The starting design is a nanobody of 119 residues that finds no well-defined resting place on its target, the F-box associated domain-containing protein sdz-33 of Caenorhabditis elegans. All structures and binding effects described here come from computation, not experiment.

Starting nanobody: QVQLVESGGGLVQPGGSLRLSCAASGFTFSSSYMTWVRQAPGKGPEWIAVISSGGSTMRTDSTKGRFTISRDNAKNTLYLQMTSLKPEDTALYYCAKGSPWSGDYMDYRGPGTQVTVSS

Target: MATVPFPILCLPDFVLQKSLKLMGVVEHLCLSILSKNIKQLIATLKGYPKCFSFKFVPFTSLTVVGERFKHFSFRFDIDESSQNANLRSYTDEGTYITLTVPGFTVKHWIEHVAYVLCRNNSIKLVLWEPNIDEVYEIVKDMRTVEVVIVSSEIQSCHLLKLFPSLRYLGVYKAPISAQILTYNLLHLEVKTKVTLNDILISNCSNFSISGNDVSDKELNFFMRSWIKGSNPRLTKFYIRNSLRVRDPYLETVLFQNIDYIETHKKIYWRTFEISRPDGTKADVMWDPLYNSYFNMTVQH

The two are predicted to dock like this:
Amino acid sequence: MATVPFPILCLPDFVLQKSLKLMGVVEHLCLSILSKNIKQLIATLKGYPKCFSFKFVPFTSLTVVGERFKHFSFRFDIDESSQNANLRSYTDEGTYITLTVPGFTVKHWIEHVAYVLCRNNSIKLVLWEPNIDEVYEIVKDMRTVEVVIVSSEIQSCHLLKLFPSLRYLGVYKAPISAQILTYNLLHLEVKTKVTLNDILISNCSNFSISGNDVSDKELNFFMRSWIKGSNPRLTKFYIRNSLRVRDPYLETVLFQNIDYIETHKKIYWRTFEISRPDGTKADVMWDPLYNSYFNMTVQH
Amino acid sequence: QVQLVESGGGLVQPGGSLRLSCAASGFTFSSSYMTWVRQAPGKGPEWIAVISSGGSTMRTDSTKGRFTISRDNAKNTLYLQMTSLKPEDTALYYCAKGSPWSGDYMDYRGPGTQVTVSS
Repeated sequence: MATVPFPILCLPDFVLQKSLKLMGVVEHLCLSILSKNIKQLIATLKGYPKCFSFKFVPFTSLTVVGERFKHFSFRFDIDESSQNANLRSYTDEGTYITLTVPGFTVKHWIEHVAYVLCRNNSIKLVLWEPNIDEVYEIVKDMRTVEVVIVSSEIQSCHLLKLFPSLRYLGVYKAPISAQILTYNLLHLEVKTKVTLNDILISNCSNFSISGNDVSDKELNFFMRSWIKGSNPRLTKFYIRNSLRVRDPYLETVLFQNIDYIETHKKIYWRTFEISRPDGTKADVMWDPLYNSYFNMTVQH
Repeated sequence: QVQLVESGGGLVQPGGSLRLSCAASGFTFSSSYMTWVRQAPGKGPEWIAVISSGGSTMRTDSTKGRFTISRDNAKNTLYLQMTSLKPEDTALYYCAKGSPWSGDYMDYRGPGTQVTVSS
């Protein structure tokens, strides 16, 4: 049963602005398609609603990401012949509604939602099997800061040229390329197979690897290479091994030919310090019981 | 004088279709929000779809996407295309000038047209 909403559209501007500040993201979006005056007023509100960015899964969904991990998810219903799109969501009252604007495509919805709801115009892309040029045409006016490649191979040079402000790249199921490994990312997250050589050539600041089993001998080689100056931009290196292993990393193998100081020793975690000749230090920690993770964090 | 006159209702079997019309006069139709509202026996009124002057729409999910609001500004006419009708859609259907968020909502409405869905 539809509710009888408050007659906000007839209020004086001062009262209208106060009333709008009390409403949620979905209500703002609903009102923004009914009135140009309300659309403009909502777009000028600062601090409410608040969102940092939104996540776009091409041709499927849009999620507005607000403060304190609040998420507002919208699904696209696309007419393939016309490419017109409807937007569907739940209201705060639990009613499921469909929004339609004549002639709106996915691109029009992205632009509208960004104009009305977003302060920083930032987007996270989650790519399954995209035509990357079509996706770029939709989001090119956004400040794209994060891309996650889930299940398709994308030509790395093309991706990086299209998104030059990219800060975070996730590669989950597709093969990883040298162009991606050597790019100056703040964060590279990999859930696909990587080799020791891939690790050694990487140029990201934060490198996170899951679903790989990296041995203590390989980590020893990596750390010796780091001490000699490899991975000069690296500040954090994290591995989550894909299998539970009963043979933990051996301290004697990990630190073979490495000068180190143990800085903390507990049953569930141990911390060590290694140094470059120039005095740069790093903290090393791993799972002492099951070999489930390894972490190296460069000290500032 | 604002006038709104609905038509197109009637008795229909489940799964059937109807197209409701609302003829409008006495105001600038092309500049007004328009709303379809239904009222089932013993229940309060329920808005089901709103259309702006520019053709943007909002609809509740209570009709499961089976109803489509549209307008013809040249003919001063509002439409509701109803498909896959169910017994729970049985209600008096009427159009109203304005939207649920305007101050004149329900001040000007038609007498309604009865839709009865019966097996």

Residues are numbered sequentially along each chain, with no antibody scheme. Substitutions are always in the binder.

The first mutant, R59L+S102G, removes a charge from CDR2 and a small hydroxyl side chain from CDR3. Neither old residue has reliable contacts. The predicted effect is neutral: the nanobody fares as poorly as before, its placement is still uncertain, and the starting design is kept.

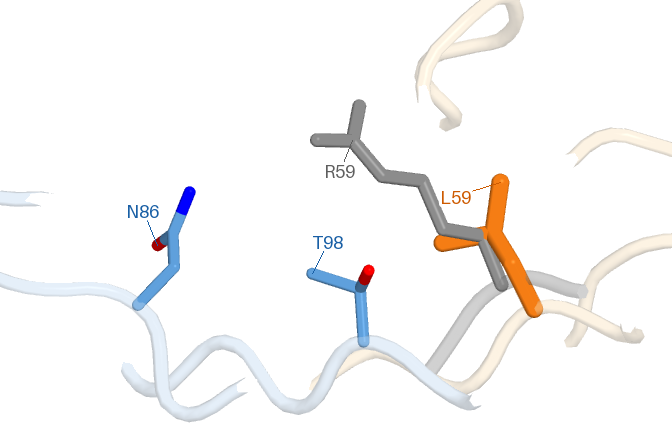
R59L near target N86 and T98, with the old side chain gray, the new one orange and target residues blue. Dashes in these pictures mark polar contacts in a single prediction; only those that persist from model to model count as bonds in the text.

Y33V+T57I replaces a large CDR1 aromatic with valine and makes a CDR2 position more hydrophobic, again with no dependable contacts to go on. The predicted effect is strongly positive, and this becomes the best design so far. The nanobody now settles on a site, with V33 grazing L34 in a target helix and I57 forming a backbone-to-backbone hydrogen bond with T100 in a target strand. That bond does not require isoleucine, so relief from the bulky tyrosine is a plausible explanation, though neither substitution is tested alone.

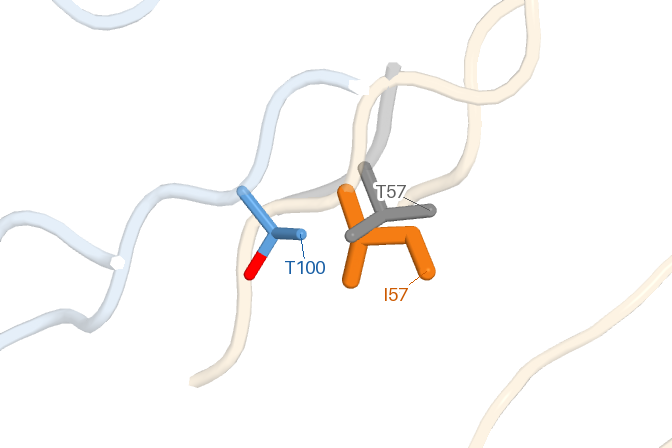
T57I beside target T100.

I57T+W101S restores threonine at the position bonded to target T100 and shrinks a CDR3 tryptophan that rests against target C30 and L31. Here the predicted effect is strongly negative, and the mutant is dropped. Its position on the target can no longer be trusted. Threonine offers the same backbone as isoleucine, whereas serine cannot cover a nonpolar patch as tryptophan does, so W101S is the likelier cause.

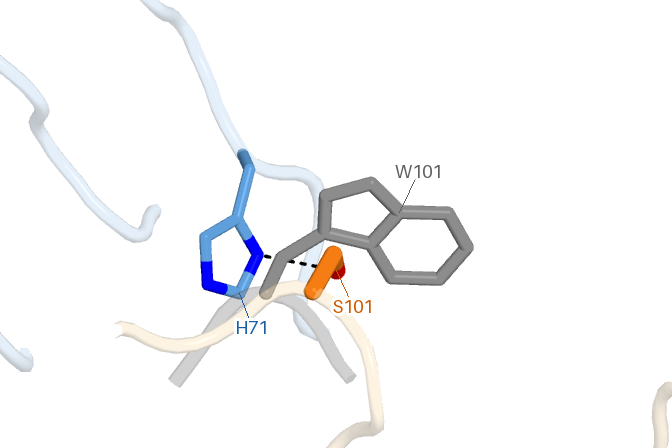
W101S near target H71, with the old binder overlaid on the new pose.

I57R+M58V puts a charge at the position bonded to target T100 and shortens the neighboring methionine, which lies against target C30, L34, I97 and L99. The pair has a large negative predicted effect and is not kept. No clear binding mode survives. Methionine spans the target's helix and strand, a reach that short, branched valine probably lacks, although the arginine may also contribute.

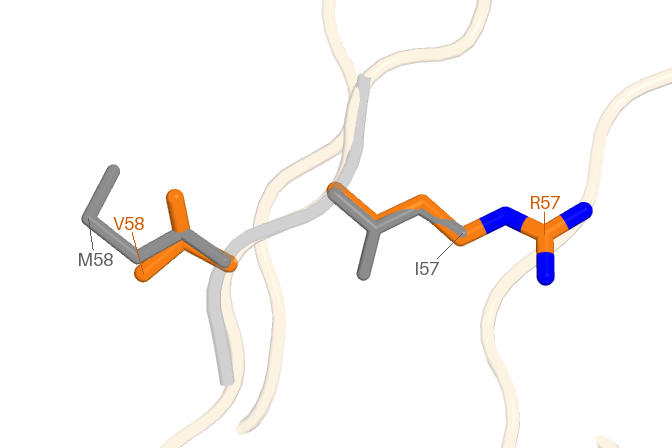
I57R+M58V, with the old binder overlaid on the new pose and no target residue near enough to draw.

In M58W+W101L, that spanning methionine grows into tryptophan, while the tryptophan on target C30 and L31 becomes leucine. The predicted effect is negative by a wide margin, leaving Y33V+T57I the best design so far. The model cannot place the mutant reliably. Both positions remain hydrophobic, which suggests that size and shape matter at one or both.

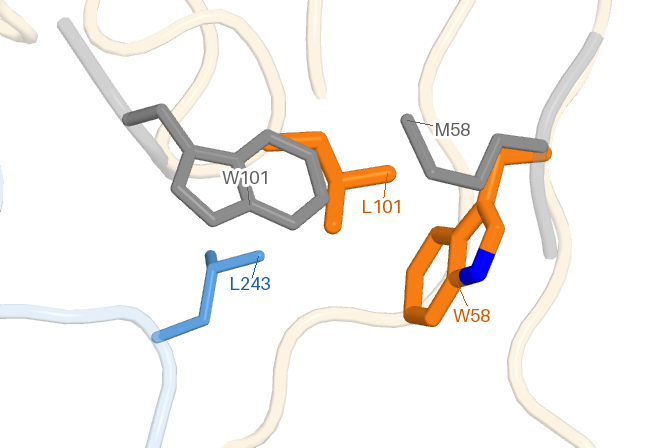
M58W+W101L with target L243, the old binder overlaid on the new pose.

I57T+S99F combines threonine opposite target T100 with a phenylalanine in place of a CDR3 serine that only brushes target L34. The predicted effect is positive, and both substitutions are carried forward. T57 keeps the backbone bond, while F99 nestles against target I8, L9, L31 and L34. Elsewhere, binder R59 gains packing against target T98, and binder V50 eases away from L34. Covering this hydrophobic patch probably supplies the gain. The tolerance of T57 also adds to the suspicion that W101S caused the earlier loss.

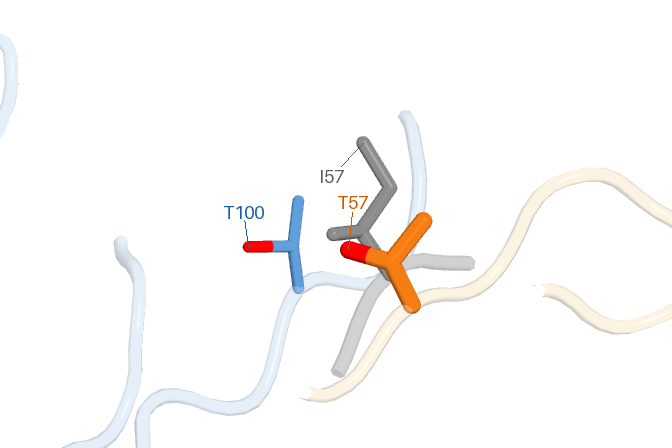
I57T beside target T100.

V50T+M58F+F99V alters a valine in light contact with target L34, the methionine now lying on C30 and L99, and the new phenylalanine on the hydrophobic patch. A strongly negative predicted effect rules this mutant out. With its placement uncertain, contacts cannot say why. A rigid ring at 58, a hydroxyl near target L34 and reduced bulk at 99 are all possible costs.

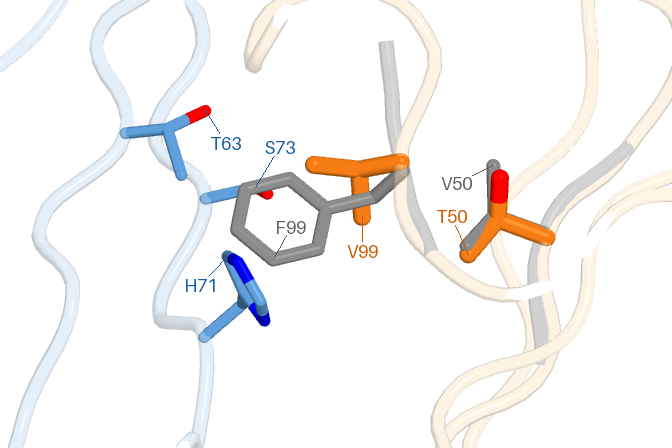
F99V and V50T with target T63, H71 and S73, the old binder overlaid on the new pose.

S56L+R59T+S102M+G103F changes CDR2 and CDR3 together. Binder S56 hydrogen-bonds to the backbone of target I33 and sits against I33 and V101, while R59 pairs backbones with target T98 and leans on it. Binder S102 touches target I8, and G103 has no lasting partner. The predicted effect is strongly negative, so none is adopted. The binding mode dissolves, perhaps because leucine is too large for the place of S56 and lacks its hydroxyl, but the other substitutions could share the blame.

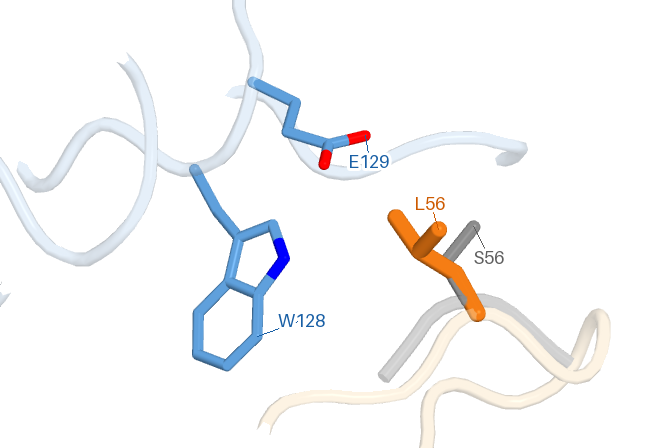
S56L with target W128 and E129, the old binder overlaid on the new pose.

K97R+F99V+M106F stays within CDR3, where K97 skims target P7, F99 covers I8, L9, L31 and L34, and M106 makes no persistent contact. The predicted effect is negligible, and the best design so far stands. R97 and F106 have no steady partners, and V99 holds on to target L9. Binder V50 and M58 close onto target L34, and binder D61 gains a hydrogen bond to T98, while W101 loses its contact with target E27. These adjustments may offset the missing ring. Since valine can be tolerated at 99, V50T and M58F become the stronger suspects in the earlier mutant containing them.

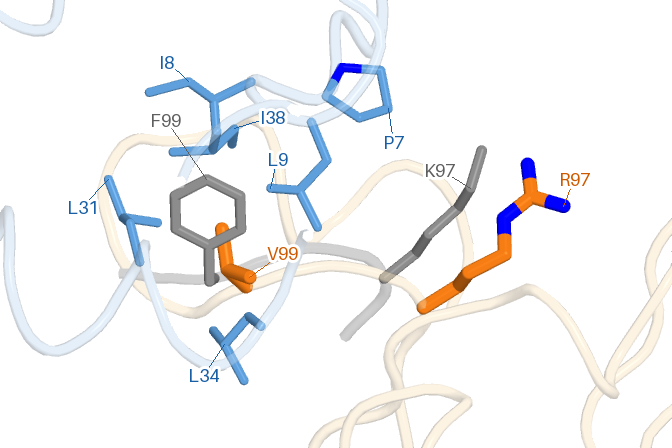
F99V and K97R with target P7, I8, L9, L31, L34 and I38.

M58W+R59Y+K97Y+F99L+Y108M replaces the CDR2 residues lying on target C30, L99 and T98, along with CDR3 residues that skim target P7, cover the hydrophobic patch and touch P5. The predicted effect is large and negative, and the set is discarded. No trustworthy pose emerges. The cause cannot be isolated, but every mutant that replaces M58, whether with valine, phenylalanine or tryptophan, has fared badly, consistent with a need for a slender, flexible side chain there.

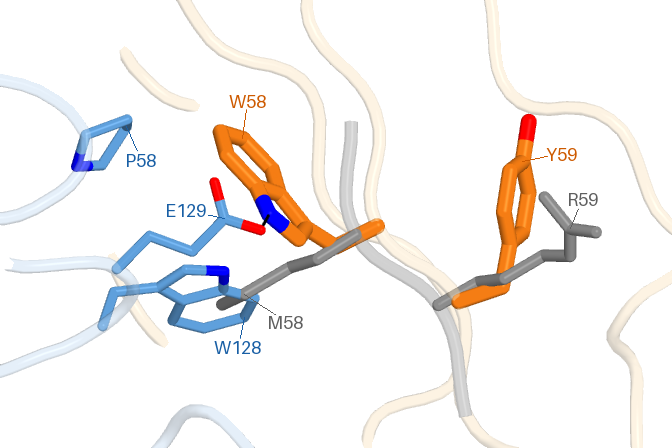
M58W and R59Y with target P58, W128 and E129, the old binder overlaid on the new pose.

F99V+S102L+G103A trims the phenylalanine on the hydrophobic patch, enlarges the serine touching target I8 and adds a methyl group to the unengaged glycine. The predicted effect is about neutral, so nothing is carried forward. V99 now meets target L34, L102 reaches L16, and A103 finds no stable contact. Binder V50 and M58 gain packing on target L34 and I97 respectively, and binder D61 bonds to T98, while W101 again leaves target E27. Hydrophobic contact seems to be redistributed without net benefit.

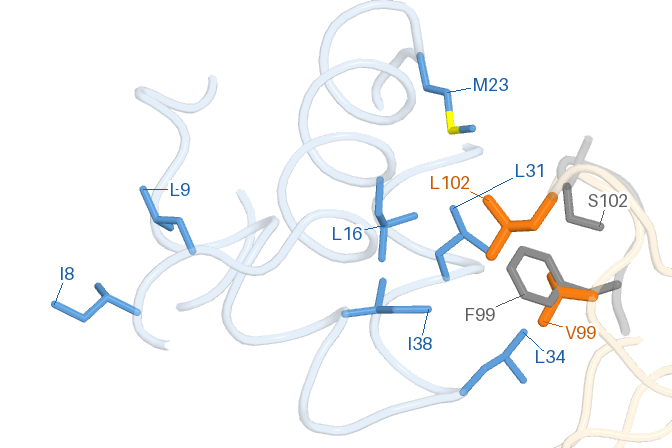
F99V and S102L with target I8, L9, L16, M23, L31 and L34.

V33I+T60I+F99V+S102L+G103R repeats the changes on the hydrophobic patch and beside target I8, this time with arginine at the free position 103. It also lengthens V33, which rests on target L9, and replaces framework T60, which grazes target T95 and Y96. The predicted effect is slightly positive, enough to make this the best design so far. Binder I33, V99 and V50 converge on target L34, I60 settles against T95, and L102 reaches M23. R103 has no regular partner. Closer aliphatic packing around the helix and along the strand may explain the small gain, though no single substitution can take the credit.

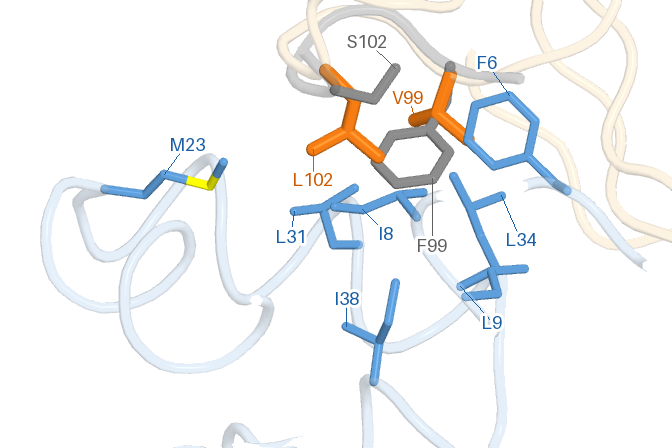
F99V and S102L with target F6, I8, L9, M23, L31 and L34.

T57Q alone places a longer polar side chain at the position whose backbone pairs with target T100. There is essentially no predicted effect, and threonine stays. Q57 preserves the bond, as expected of a main-chain interaction. Binder I33 gains contact with target L9, K97 meets target I8, and R103 hydrogen-bonds to the I8 backbone. In exchange, binder I60 leaves target T95, and D61 loses its salt bridge to target R88 and its packing on Y96. The gains and losses appear to cancel.

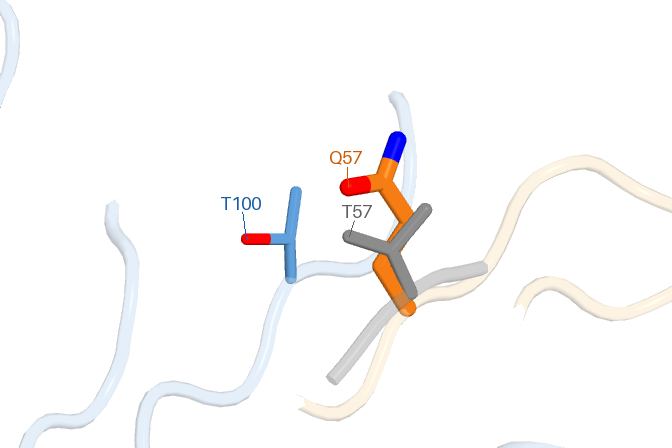
T57Q beside target T100.

I60V+R103P shortens the isoleucine on target T95 and swaps the unengaged CDR3 arginine for proline. The predicted effect is close to nil, and the mutant is not adopted. V60 still reaches target T95, P103 lies against V15 and S19, and binder V99 picks up target L31. The contacts do not explain why this extra packing brings no advantage.

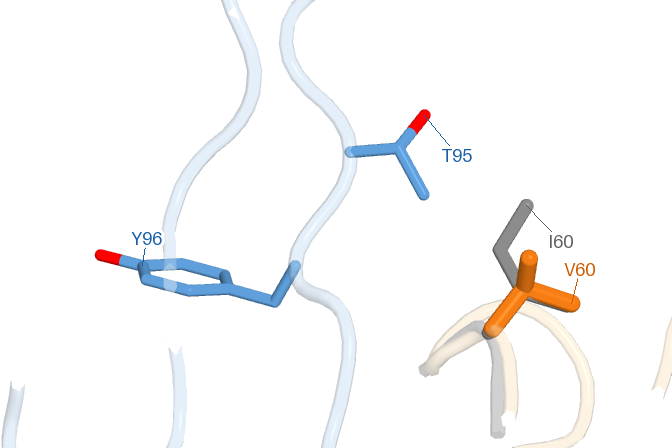
I60V beside target T95 and Y96.

The best design overall is the V33I+T60I+F99V+S102L+G103R mutant, which relative to the starting nanobody is Y33I+T60I+S99V+S102L+G103R. The cumulative predicted effect is strongly positive, although the interface is modelled with only moderate confidence.

Its sequence: QVQLVESGGGLVQPGGSLRLSCAASGFTFSSSIMTWVRQAPGKGPEWIAVISSGGSTMRIDSTKGRFTISRDNAKNTLYLQMTSLKPEDTALYYCAKGVPWLRDYMDYRGPGTQVTVSS

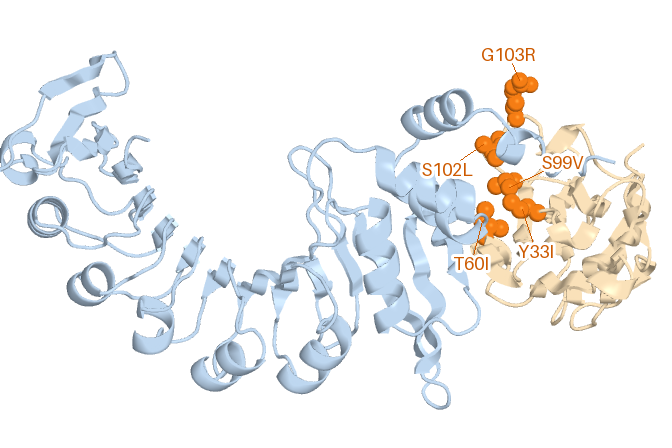
The whole final complex, with the target pale blue, the binder pale orange and side chains that differ from the start as orange spheres.

The predictions favor a binder that pairs its backbone with a target strand while packing against the nearby helix. Binder positions 57, 59 and 61 make main-chain hydrogen bonds to target T100, T98 and Y96, and position 57 keeps its bond as threonine, isoleucine or glutamine. Along this edge, binder W47 lies on target I97, isoleucine or valine at 60 meets T95, and the acidic D61 can pair with target R88.

On the helix, the favored arrangement surrounds target L34 with compact aliphatic side chains at binder positions 33, 50 and 99, alongside S52. Phenylalanine also suits 99, and leucine at 102 can reach target M23, while position 103 accepts varied side chains. The models argue for keeping a small polar S56 against target I33, a flexible M58 between helix and strand, and a broad W101 over target E27, C30 and L31. Replacing those three is best avoided, as probably are tyrosine at 33 and a polar residue at 50, bearing in mind that each of these warnings rests on mutants with more than one substitution.